# Substitutions in a minibinder against a WD40 repeat protein

The target was a WD40 repeat domain-containing protein from Streptomycetaceae, possibly represented here by a single domain. Its binding site comprised strands and loops near the C-terminus.

Target sequence: MSAAAVFTAPDGTPRLAIGGDRTVWIWDPATGTQDAPPFTGHDDRVSAAAVFTAPDGTPRLATGGYDEMVRIWDPATGTQDGPPLTGHDGRVLAVAAFTAPDGTPRLATGSHDQTVRIWNLRTRTAHTLFLADPVHVLAEHRGLLIAGTSSGYLAIDISSVPTSTA

Starting binder sequence: MSLLGKLFKKAGQDIGTGLIKAREVFKGKVKPEYNAKVVELMIKMFDTAEEDPEKALKEFMEDFKEKLPDYSVEFDEKTNTFEVTEN

The binder had 87 residues, so all higher residue numbers below belong to the target. Its second strand paired with target residues Tyr153 to Asp157, while its second helix lay across Leu144, Ile146 and Tyr153 and reached His141 and Arg142.

All structures and outcomes were model predictions, and experiments might show otherwise. Each mutant was made from and compared with the reference, the best design so far.

## 1. F8Y and A22L

Binder Phe8 packed against target Leu144 and Ala155, and Ala22 against Ile156. F8Y with A22L was predicted to make the binder less potent. No reliable pose emerged, but an added hydroxyl or extra bulk may have disturbed these nonpolar contacts.

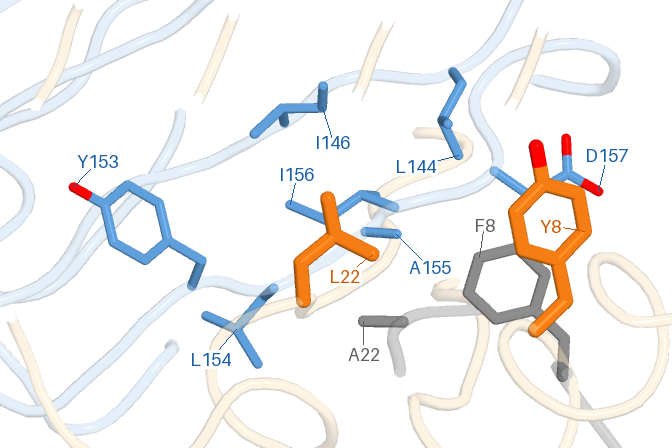
F8Y and A22L overlaid on the earlier pose near Leu144, Ala155 and Ile156, with old side chains gray, new ones orange and target residues blue. Throughout, dashed lines are the polar contacts of just the one model drawn; the text follows the consensus of the predictions, so the two can differ.

## 2. I15L

Ile15, in the first strand, rested on target Leu154. I15L had a roughly neutral influence on predicted binding and was not kept. Leucine made no consistent contact, suggesting that the original packing contributed little.

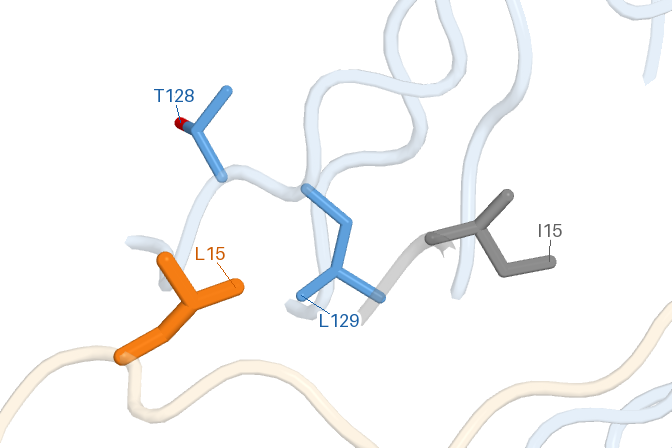
I15L near target Thr128 and Leu129, overlaid in the new pose.

## 3. T17M, K21L and D47E

Thr17 grazed target Thr128 and Leu129, Lys21 paired with the Asp157 backbone, and Asp47 hydrogen-bonded to His141 and formed a salt bridge with Arg142. Once T17M, K21L and D47E were introduced, the modelled interaction weakened greatly. The binder could not be placed confidently. The longer glutamate may have fitted poorly, although its effect was not isolated.

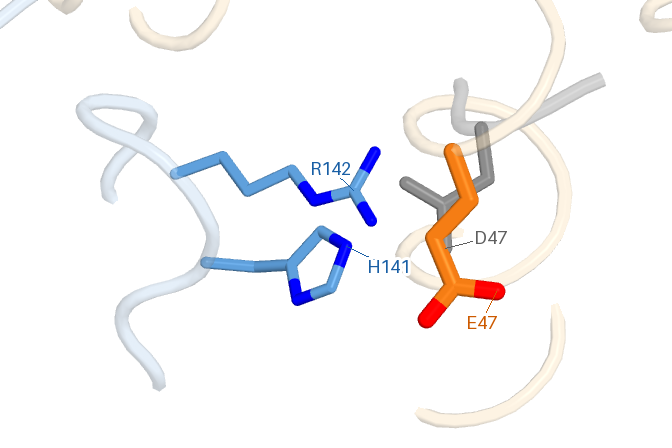
D47E overlaid on the earlier pose beside target His141 and Arg142.

## 4. T17E and L19R

Loop residue Thr17 lay at the interface margin, as did Leu19, which brushed target His127, Ser160 and Pro162. T17E with L19R raised predicted potency, and the mutant became the reference. Glu17 packed against Pro162, Arg19 only skimmed Ser160, and Ile15 reached Leu129. The added packing may explain the gain.

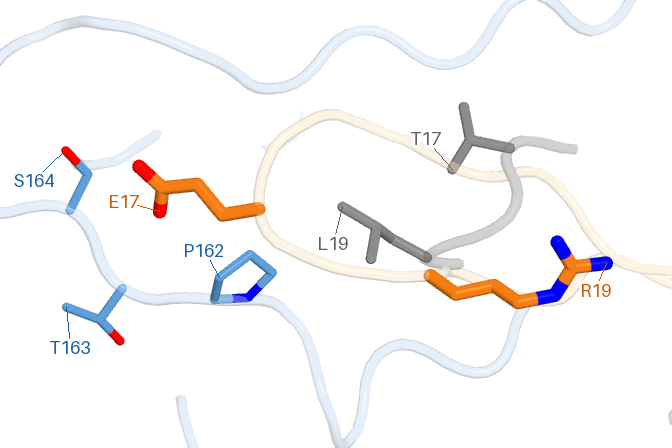
T17E and L19R near target Pro162, Thr163 and Ser164.

## 5. V30E

Loop residue Val30 lightly touched target Tyr153. With V30E, the binder was expected to bind far worse. Glu30 met His136 in a shifted pose that lost the Ile20 contact with Val161 and the Lys21 backbone bond to Asp157. A charge here probably suited the original arrangement poorly.

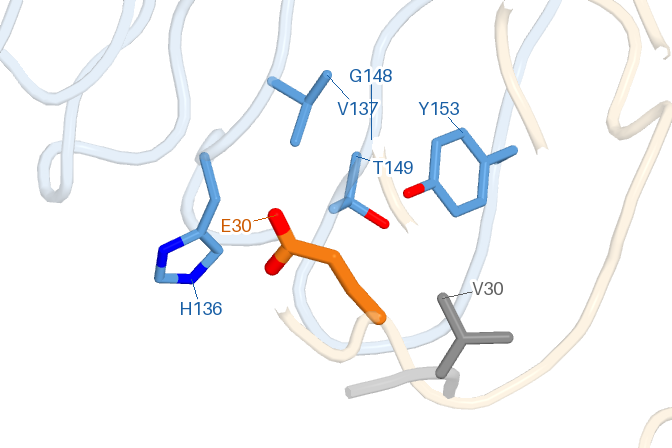
V30E near target His136 and Tyr153.

## 6. D47Q

Asp47, on the second helix, engaged target His141 and Arg142. Following D47Q, predicted binding was much less tight, and no dependable pose was found. Glutamine is longer and uncharged, so it presumably sacrificed both the salt bridge and the fit against the histidine.

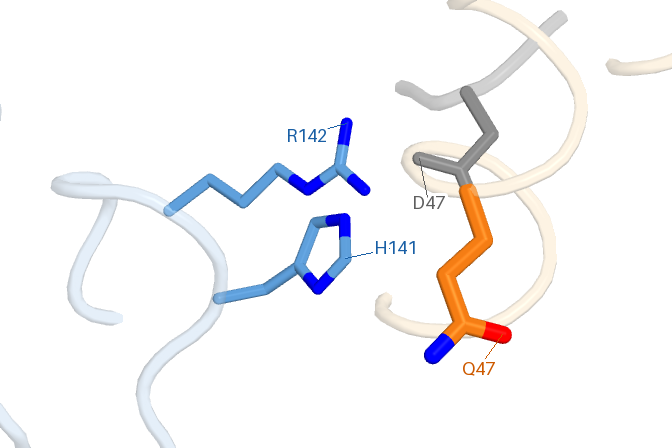
D47Q beside target His141 and Arg142.

## 7. K9R and F26K

Lys9 had no stable target contact, whereas Phe26 packed against Tyr153 and paired with its backbone. K9R with F26K rendered the binder far less potent in the prediction, leaving its pose uncertain. Loss of the aromatic ring was the likelier cause, though unproven.

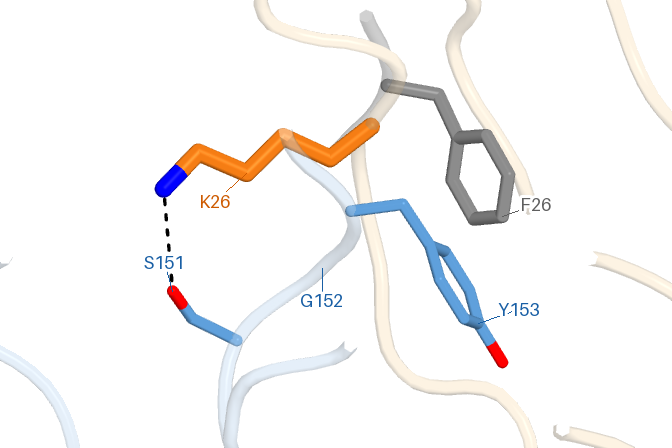
F26K beside target Ser151, Gly152 and Tyr153.

## 8. V38I

Val38, in the second helix, contacted target Tyr153. V38I favored predicted binding and was carried forward. Ile38 retained that contact, and Ile15 gained one with Ile156. The extra carbon may have filled space beside the tyrosine ring.

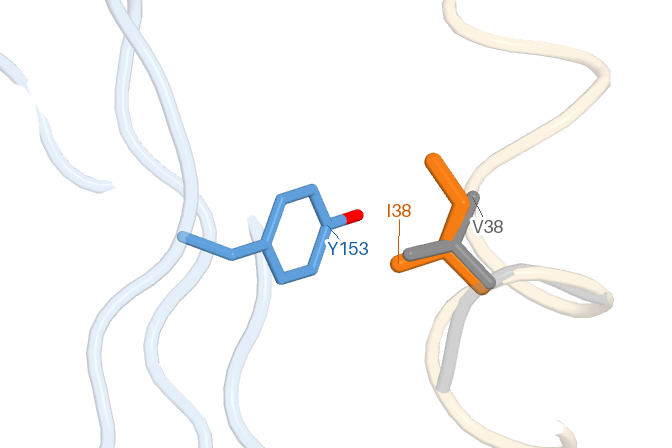
V38I against target Tyr153.

## 9. L4P, R19V and F26Y

Leu4 touched target Leu144 and Ala155, Arg19 made a backbone hydrogen bond to Ser160, and Phe26 covered Gly152 and Tyr153. Once L4P, R19V and F26Y were introduced, the computed interaction weakened sharply. Positions 19 and 26 kept their contacts, but Pro4 disengaged and Ile15 lost Leu129 and Ile156. Proline may have disrupted the first helix.

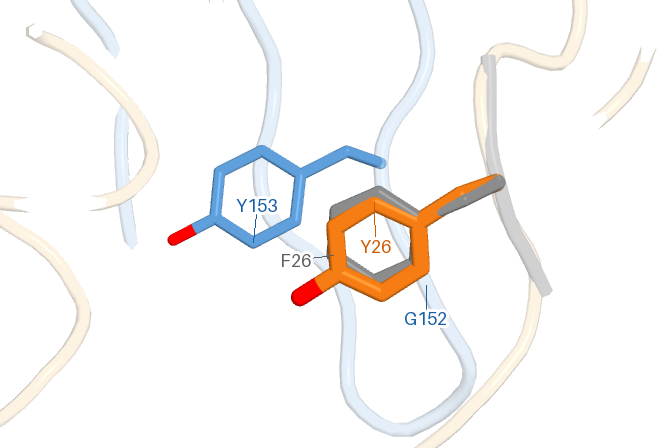
F26Y beside target Gly152 and Tyr153.

## 10. K21L, E24L and V30I

Lys21 paired with target Asp157, Glu24 lay against Leu154, and Val30 lacked a steady partner. K21L, E24L and V30I together increased predicted potency and gave a new reference.

The strand pairing shifted, so that Arg19, Leu21 and Leu24 bonded to the backbones of Asp157, Ala155 and Tyr153, respectively. Ile30 met Ser151 and Glu17 packed against Val161 and Pro162, while Leu3, Ile20 and Ala22 each gave up a contact. The more hydrophobic side chains may jointly have favored this register.

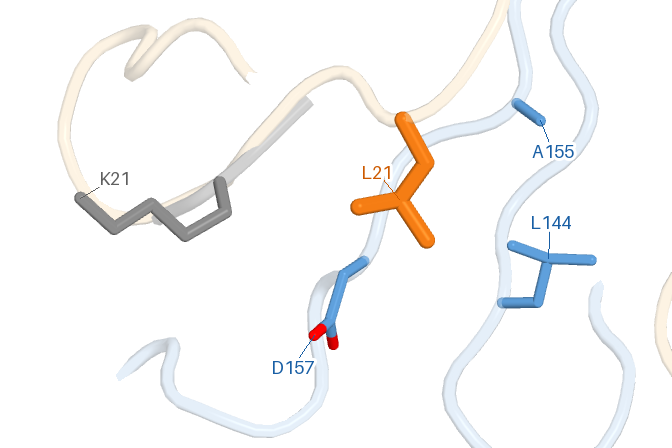
K21L near target Leu144, Ala155 and Asp157.

## 11. I38Y and D47N

Ile38 touched target Tyr153, and Asp47 engaged His141 and Arg142. With I38Y and D47N, the binder was predicted to bind far worse. Tyr38 still met Tyr153, and Asn47 hydrogen-bonded to both partners but formed no salt bridge. The pose moved, breaking contacts at Glu17 and Arg19. The lost charge, as in D47Q, or the bulkier tyrosine could have been responsible.

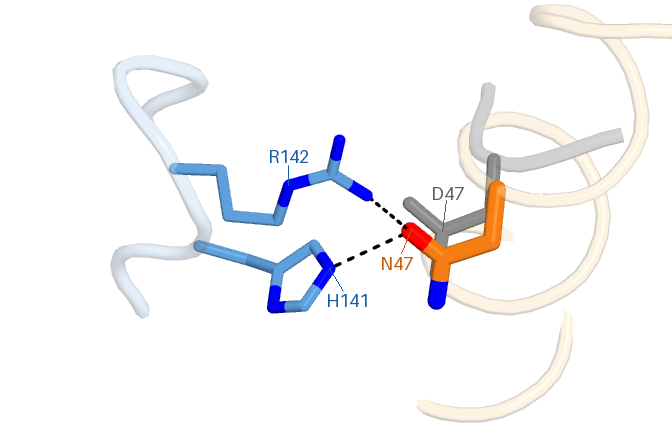
D47N beside target His141 and Arg142.

## 12. G18N and L21F

Gly18 skimmed target Leu129, Ile156, Asp157 and Val161, while Leu21 paired with Ala155 and touched Asp157. Following G18N and L21F, modelled binding was about as tight as before, and the reference stood. Asn18 hydrogen-bonded to His127 and the Asp157 backbone, and Phe21 packed against Leu144 and Ala155. Packing lost at Glu17 and Phe46 may have offset these gains.

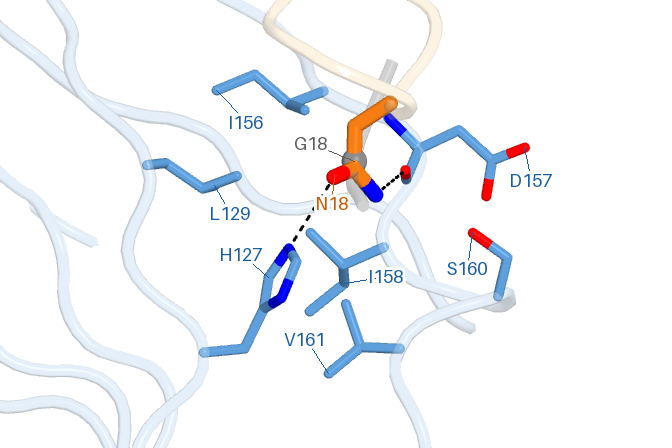
G18N near target His127, Leu129 and Asp157.

## 13. L21R and F26H

Leu21 rested on target Asp157, and Phe26 on Gly152 and Tyr153. L21R with F26H lowered predicted potency. Arg21 kept the leucine's contacts without adding a salt bridge, while His26 packed against Ser151 instead. Ile30 and Met42 also lost contacts. Reduced cover of Tyr153 was a plausible cause.

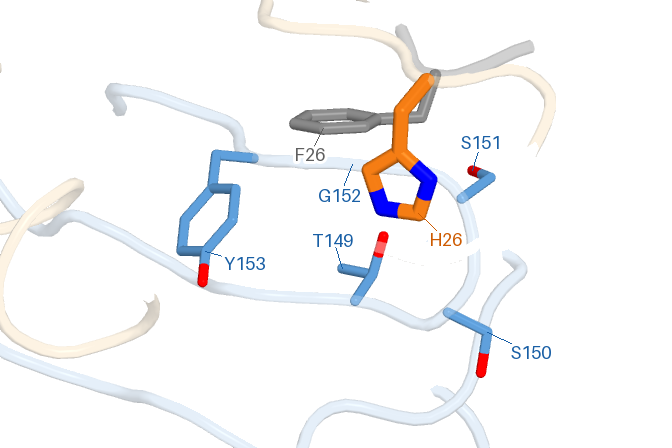
F26H near target Ser151, Gly152 and Tyr153.

## 14. R19M and F46Y

Arg19 paired with target Asp157, and helix residue Phe46 covered Leu144 and Ala155. R19M with F46Y strongly disfavored computed binding. Met19 disengaged, Tyr46 kept only Leu144, and the strand slipped toward its earlier register. The hydroxyl may have been unwelcome on this nonpolar patch, but either substitution could have contributed.

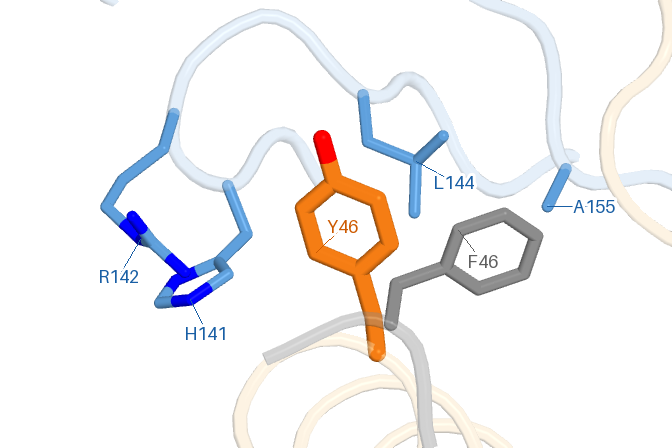
F46Y near target Leu144 and Ala155.

## 15. I15S, R19L and I38V

Ile15 contacted target Leu129 and Ile156, Arg19 paired with Asp157, and Ile38 touched Tyr153. Once I15S, R19L and I38V were introduced, the predicted interaction weakened. Ser15 made no lasting contact, Leu19 bonded to Ser160 in a shifted pose, and Val38 stayed on Tyr153. Lost hydrophobic packing and reversal of V38I probably contributed.

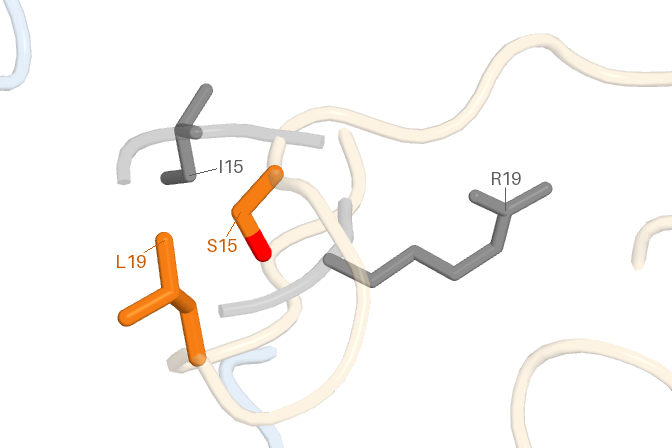
I15S and R19L, with no target residue close enough to be drawn.

## 16. E17T and R19H

Glu17 lay against target Val161 and Pro162, and Arg19 paired with Asp157. E17T with R19H was predicted to leave the binder less potent than the reference. Thr17 moved to His127, His19 only brushed Ser160, and Leu21 took over the Asp157 pairing. Glu17 and Arg19 may together have helped hold the strand in register.

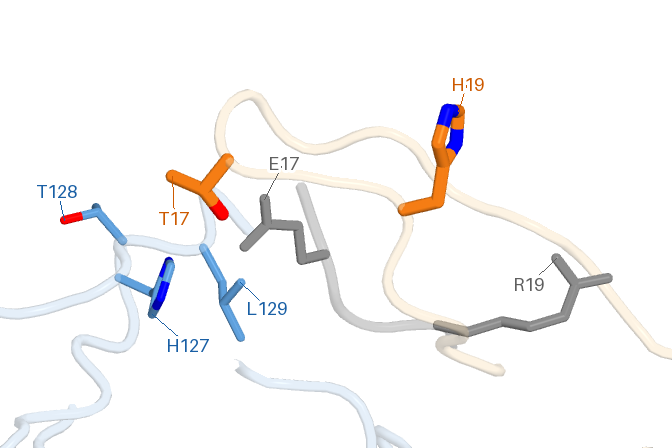
E17T and R19H near target His127, Thr128 and Leu129.

## Final design and target preferences

Mutant 10 was the best design, with predicted binding far better than the start and a confidently modelled interface. It carried T17E, L19R, K21L, E24L, V30I and V38I.

Final binder sequence: MSLLGKLFKKAGQDIGEGRILARLVFKGKIKPEYNAKIVELMIKMFDTAEEDPEKALKEFMEDFKEKLPDYSVEFDEKTNTFEVTEN

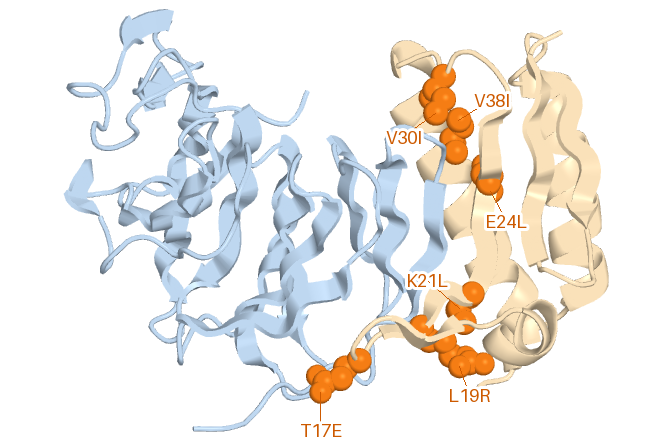
The final complex, with the target pale blue, the binder pale orange and substituted side chains as orange spheres.

The predictions favored a binder strand paired along target Ser151 to Asp157, with hydrophobic Leu21, Leu24 and Phe26 followed by a nonpolar residue at position 30. At the strand's other end, they favored Ile15 against Leu129 and Ile156, together with Glu17 and Arg19. Most of these preferences rested on combined substitutions.

On the second helix, they favored isoleucine at 38 against Tyr153 and a short, negatively charged Asp47 beside His141 and Arg142. Val39, Met42, Ile43 and Phe46 covered the hydrophobic patch around Leu144 and Ile146, although only Phe46 was varied.

The clearest choices to avoid were glutamate at 30 and glutamine at 47. Mutants containing other replacements of Asp47, any tested replacement of Phe26, tyrosine at 46 or proline at 4 were also predicted to bind worse.